Client: Which surface of my target, a DNA-binding transcriptional regulator from Pseudomonadota, does this nanobody cover?

Target: MKIRPINPRKRESDADFRALARALAALGEPQQVAAFLRDLCTPAELEAMCDRWKVVPLIESGEPYRAIHEKTGVSVTTIGRVARTLSEGAGGYSAALEAVAATTA

Starting nanobody: QVQLVESGGGLVQPGGSLRLSCVDSRSDLAGYLLNWYRQAPGKERELVAALLPNGKAKYADSVKGRFTISRDNAKNTVYLQMRDLKPEDTAVYYCNLLNLAIMERSPWGQGTQVTVSS

Here is the predicted structure of the unmutated complex.
């Protein structure tokens, strides 16, 4: 984890994030995305992201958190955070679910 | 591991209704994309309906307004309610599940025959 200065260049930070998002969106194949994420992330970061993603469909199905924990091994704390993000976040998990469903249908 | 059994097909007159069922006795449906497909003789298998984990449904244009996909969590059962059936709906109907967390699809079952004729 890196410590950032108080009051970073917020406008540049948003632009940096959008540039990263654009790079991800430009990759056309799962293998390319996987390679990019492996270069970008530590193994621990990848594991955390995979944990968050794999509980999304289960939360959307209305599964109790304890059952999700039993099926996946993901902590109840993480499950709760993902559920909160699904209801109060940017909509990215829901958009990804629909996109995945459309490409596999 | 999922093993699906389709049922509820049969012979029906045009304009009639049927409800297909698909059950997996080994596991529940949580986290799956739930699909119904059909295959008419001499044709490729085509997607008829899909149900996302959050309950949003999508349909082929040819069945929109006539077919409804749903689930019963207590029975681990997926349904396809078919209304206003037409001869062109004649096919073997298959359910198929996609585990969205690992992107693995269930094996195909034997399907259930729907025949629409006067």
């Amino acid at each position: 984890m890196k410590i950032r200065p108080i009051n970073p260049r917020k406008r540049e930070s948003d632009a940096d994030f959008r540039a990263l998002a654009r790079a991800l969106a430009a990759l056309g194949e799962p293998q390319q995305v996987a390679a990019f994420l492996r270069d970008l992330c530590t193994p621990a970061e990848l594991e955390a992201m995979c944990d968050r993603w794999k509980v999304v469909p289960l939360i959307e199905s209305g599964e109790p958190y304890r059952a999700i924990h039993e099926k996946t091994g993901v902590s109840v704390t993480t499950i709760g955070r993902v559920a909160r993000t699904l209801s109060e976040g940017a909509g990215g998990y829901s958009a990804a679910l629909e996109a995945v469903a459309a490409t596999t249908a | 591991q999922v093993q699906l059994v389709e049922s509820g097909g049969g012979l029906v007159q045009p304009g009639g209704s049927l409800r297909l069922s698909c059950v997996d006795s080994r596991s529940d449906l949580a986290g799956y994309l739930l699909n119904w497909y059909r295959q008419a003789p001499g044709k490729e298998r085509e997607l008829v309906a899909a149900l996302l984990p959050n309950g949003k449904a999508k349909y082929a244009d040819s069945v929109k307004g006539r077919f409804t996909i749903s689930r019963d969590n207590a029975k681990n059962t997926v349904y396809l309610q078919m209304r206003d059936l037409k001869p062109e709906d004649t096919a073997v109907y298959y359910c198929n599940l996609l585990n969205l967390a690992i992107m693995e699809r269930s094996p195909w079952g034997q399907g259930t025959q729907v025949t629409v004729s006067s």

Consultant: Mainly two helical stretches: W53 to S61, with the following loop and nearby K71, and L97 to T104. Numbering runs sequentially along each chain, without an antibody scheme. All structures and binding outcomes here are predictions, unsupported by experiment.

Client: How does binding shift with N54S in CDR2 plus A101I in CDR3? N54 hydrogen-bonds to target E60, and A101 touches target K54.

Consultant: Predicted binding shifts upward, so this becomes the parent sequence, the base for further edits. S54 touches target E60 without the hydrogen bond, while I101 reaches target W53, K54 and P57. Extra nonpolar contact may explain the gain, though neither edit is isolated.

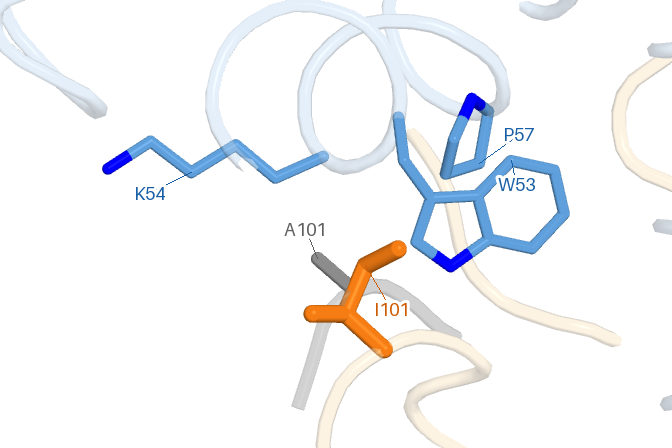
A101I beside target W53, K54 and P57, with the old side chain gray, the new orange and target residues blue. Only one of the repeated predictions is pictured each time, with dashes for its possible hydrogen bonds; some don't hold up in repeat predictions, and the text doesn't count them.

Client: Would I regret ordering L33Y with L100Y? Both leucines touch target A101, and L100 also meets target L97.

Consultant: Probably; predicted binding gets far worse. No reliable pose emerges. Tyrosines may be too bulky against this helix, but either edit could be responsible.

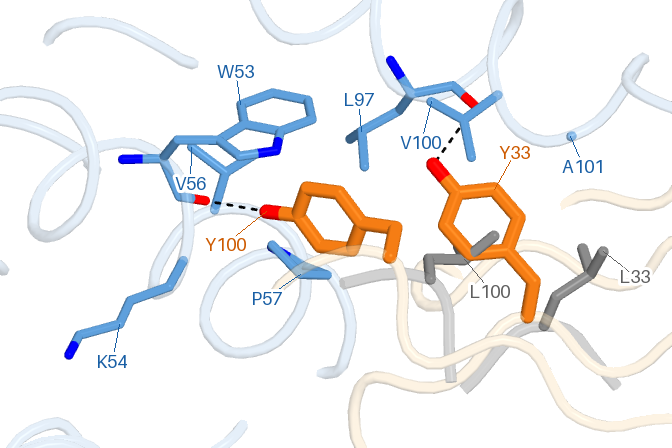
L33Y and L100Y near target P57, L97, V100 and A101.

Client: Is L33F with I101D a downgrade? L33 rests on target A101, and I101 on target W53, K54 and P57.

Consultant: Yes, a large predicted downgrade, with the binder's placement uncertain. Burying aspartate's charge could be costly, as could fitting in phenylalanine.

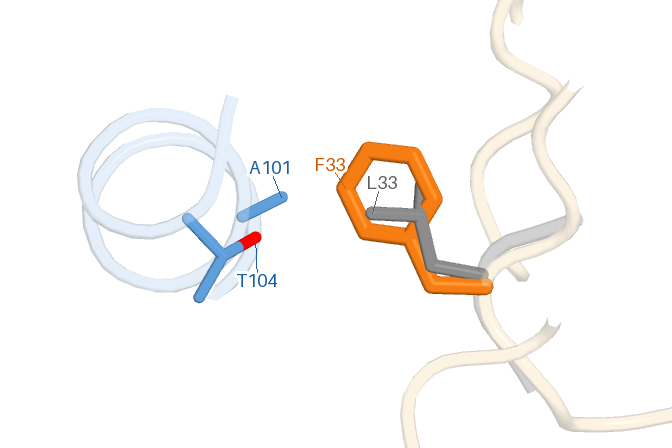
L33F, laid onto the earlier design's pose, beside target A101 and T104.

Client: Tell me if G31D in CDR1 compromises binding. G31's backbone hydrogen-bonds to target S61.

Consultant: Yes, modelled binding is severely compromised, leaving no dependable pose. Aspartate may lack room, or be repelled by target E63.

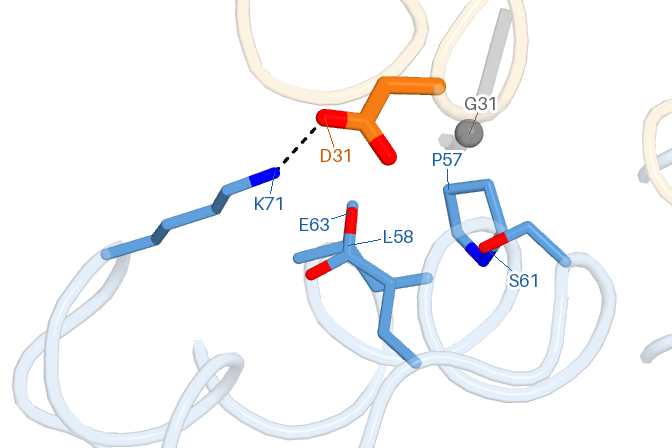
G31D among target P57, L58, S61 and E63.

Client: Will S54K with R105Y let the binder engage more strongly? S54 touches target E60, and R105 hydrogen-bonds to the backbone of target T104.

Consultant: No, less strongly in the prediction. The new residues touch the same partners, but the hydrogen bond disappears and other contacts rearrange. Losing arginine's hold on the helix end may matter, although the lysine could contribute.

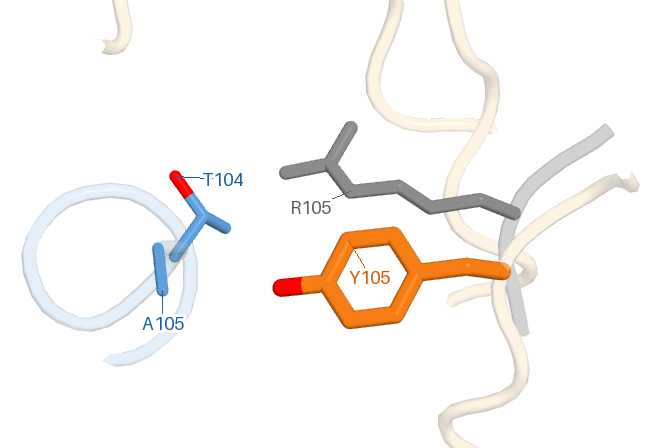
R105Y beside target T104 and A105.

Client: Is the G31A design a weaker or stronger partner? It replaces the glycine bonded to target S61.

Consultant: Much weaker, the predictions suggest. A31 touches target L58, but the hydrogen bond goes, and binder I101 loses target W53 and P57. Even a methyl group seems enough to displace the binder.

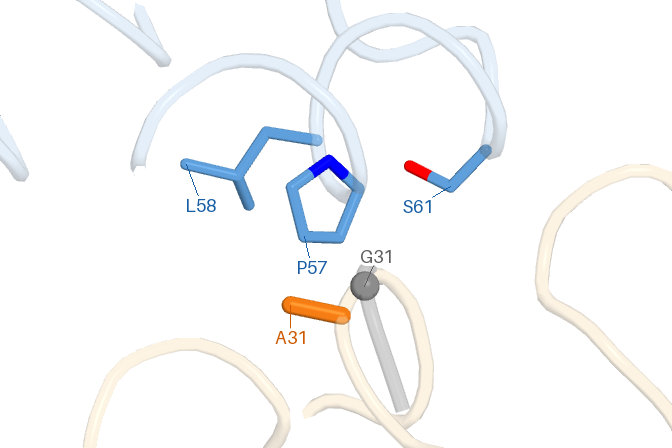
G31A beside target P57, L58 and S61.

Client: Binder P53, in CDR2, lies against target P57, E60 and L97. Does binding shift with P53Y?

Consultant: Computed binding shifts sharply downward, and no pose is trustworthy. Compact proline probably fits between the two helices where tyrosine cannot, and may also brace its loop.

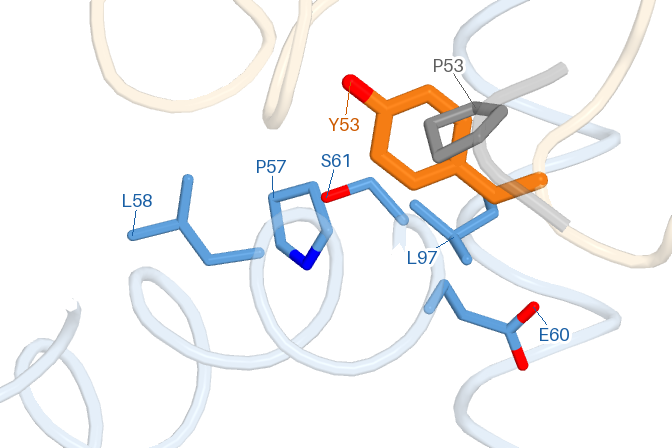
P53Y among target P57, E60, S61 and L97.

Client: Binder K56, also in CDR2, forms a salt bridge with target E98. Is K56Y an order I'd regret?

Consultant: Probably; binding is expected to worsen. Y56 finds no lasting target contact, which suggests the charge pairing is useful.

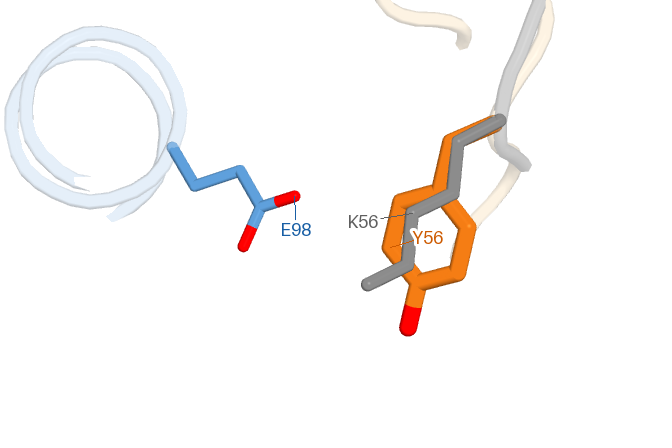
K56Y beside target E98.

Client: Should G31P, at the glycine whose backbone bonds to target S61, be considered a downgrade?

Consultant: Yes, a steep one, as modelled. Like alanine, proline touches target L58 and forfeits the hydrogen bond, while binder I101 loses target W53 and P57. The loop may need glycine's small size or backbone freedom.

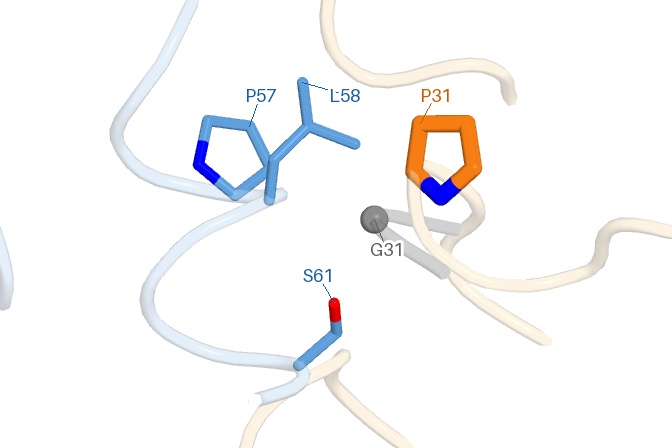
G31P beside target P57, L58 and S61.

Client: Binder L98, in CDR3, leans on target T104. Does L98V compromise binding?

Consultant: It doesn't; it strengthens predicted binding and joins the parent sequence. V98 only grazes target T104, while binder L100 gains target V100 and binder L47 loses target A105. The shorter side chain may let CDR3 settle better against the helix.

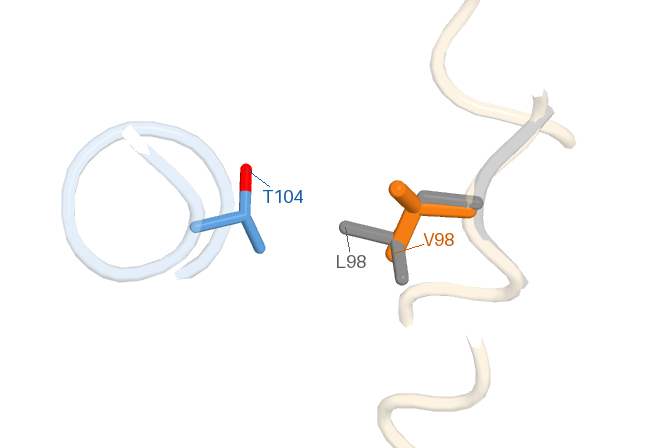
L98V beside target T104.

Client: Will G31Y with I101F engage the target more strongly? G31 bonds to target S61, and I101 covers target W53, K54 and P57.

Consultant: No, far less strongly by prediction, with no convincing pose. Either ring could crowd the interface, though the earlier single edits suggest losing glycine could suffice.

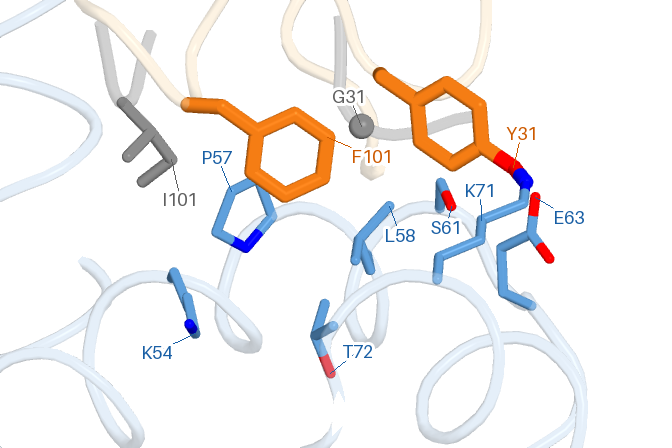
G31Y and I101F near target K54, P57, L58 and S61.

Client: Does V98H make a weaker or stronger partner? The valine just brushes target T104.

Consultant: Weaker, as computed. H98 keeps no consistent target contact. The contacts explain little here; perhaps a larger, more polar residue sits less comfortably at the base of CDR3.

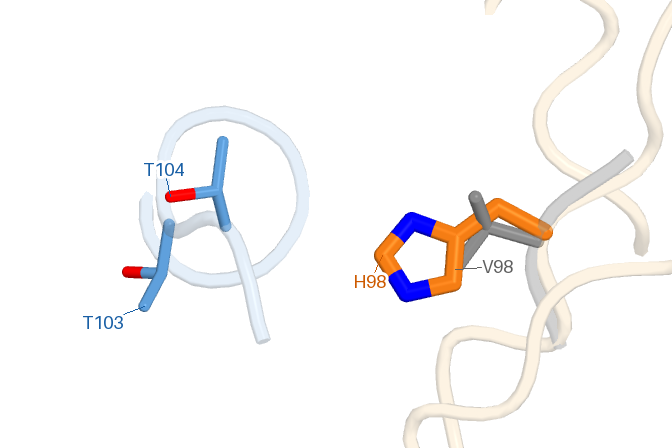
V98H beside target T103 and T104.

Client: Binder A30, in CDR1, touches target E63. Which way, if any, does A30W shift binding?

Consultant: Upward in the prediction, and the parent sequence takes it on. W30 spans target S61, G62 and E63, although binder S54 leaves target E60. The broad ring plausibly covers the turn where helix becomes loop.

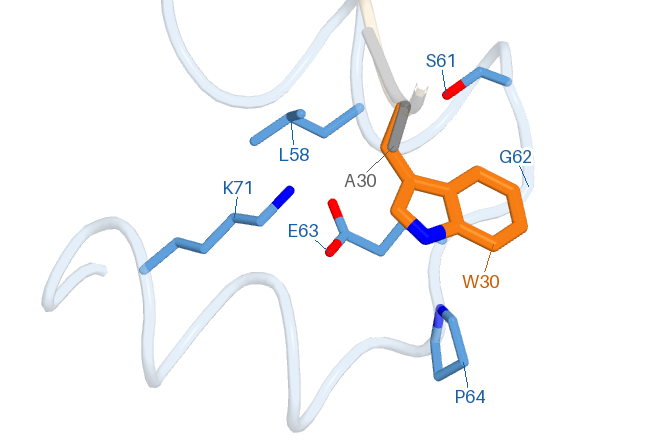
A30W beside target S61, G62, E63 and P64.

Client: Would I regret I101M, which replaces the isoleucine on target W53, K54 and P57?

Consultant: Probably; modelled binding gets much worse. M101 keeps target K54 and gains L58, but loses W53 and P57. Hydrophobicity alone seems insufficient: isoleucine's branched shape may fit this patch better than a flexible chain.

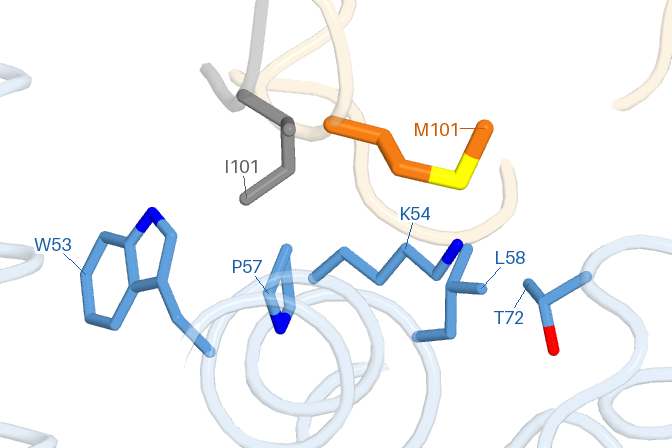
I101M among target W53, K54, P57 and L58.

Client: Is W30T a downgrade from the parent sequence, where tryptophan lies across target S61, G62 and E63?

Consultant: Yes, a predicted downgrade. T30 hydrogen-bonds to target E63 and K71 but gives up S61 and G62. Those bonds compete with water and may not repay the lost coverage.

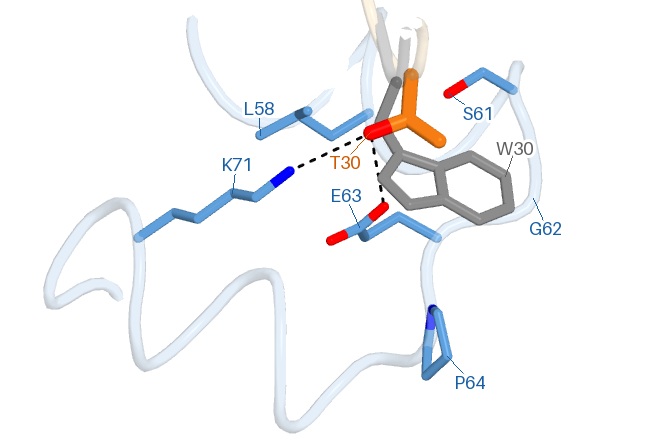
W30T near target S61, G62, E63 and K71.

Client: Tell me whether W30I, replacing that same ring over target S61 to E63, compromises binding.

Consultant: Yes, computed binding suffers. I30 touches target L58, S61 and E63 but misses G62, and binder P53 and R71 both lose target S61. Isoleucine apparently cannot substitute for the flat ring.

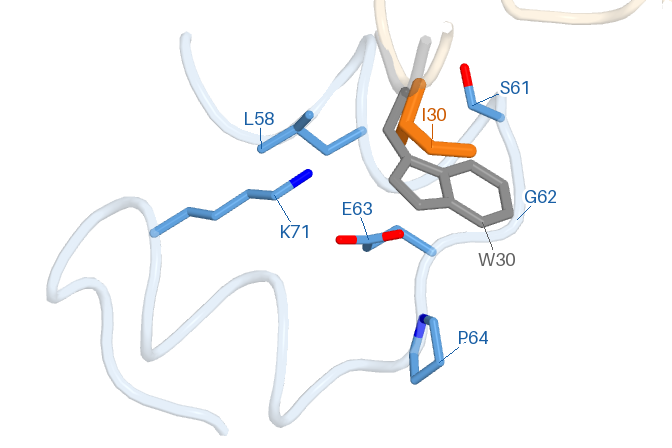
W30I near target L58, S61, G62 and E63.

Client: Which design comes out best overall?

Consultant: The one carrying A30W, N54S, L98V and A101I. It is predicted to bind far better than the starting nanobody, with a confidently modelled interface.

Final sequence: QVQLVESGGGLVQPGGSLRLSCVDSRSDLWGYLLNWYRQAPGKERELVAALLPSGKAKYADSVKGRFTISRDNAKNTVYLQMRDLKPEDTAVYYCNLVNLIIMERSPWGQGTQVTVSS

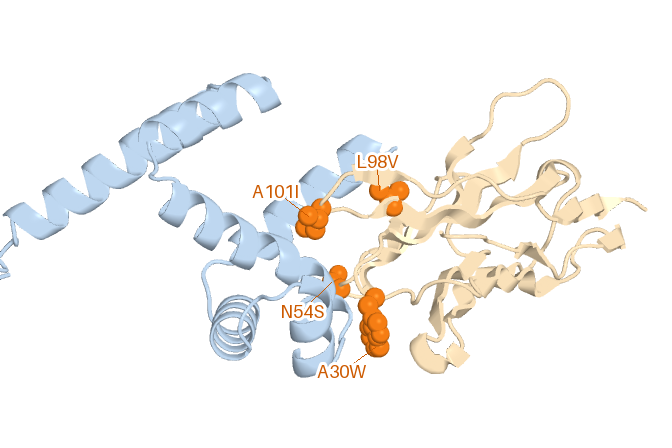
The whole final complex, with the target pale blue, the binder pale orange and side chains differing from the start as orange spheres.

Client: What does this target want from a binder?

Consultant: The predictions favor close fit around target W53 to E63: a broad ring at binder position 30, glycine at 31 bonding to target S61, compact proline at 53, and branched isoleucine at 101.

Along the other helix, they favor lysine at binder position 56, which pairs with target E98 alongside binder K58, and small, nonpolar valine at 98. The best design also keeps L33 and L100 against target A101, and R105 bonded to the backbone of target T104, though only paired edits test these three.

They argue against replacing the binder's G31, putting tyrosine at 53 or 56, histidine at 98 or methionine at 101, and trading the ring at 30 for a smaller side chain, even one that adds hydrogen bonds.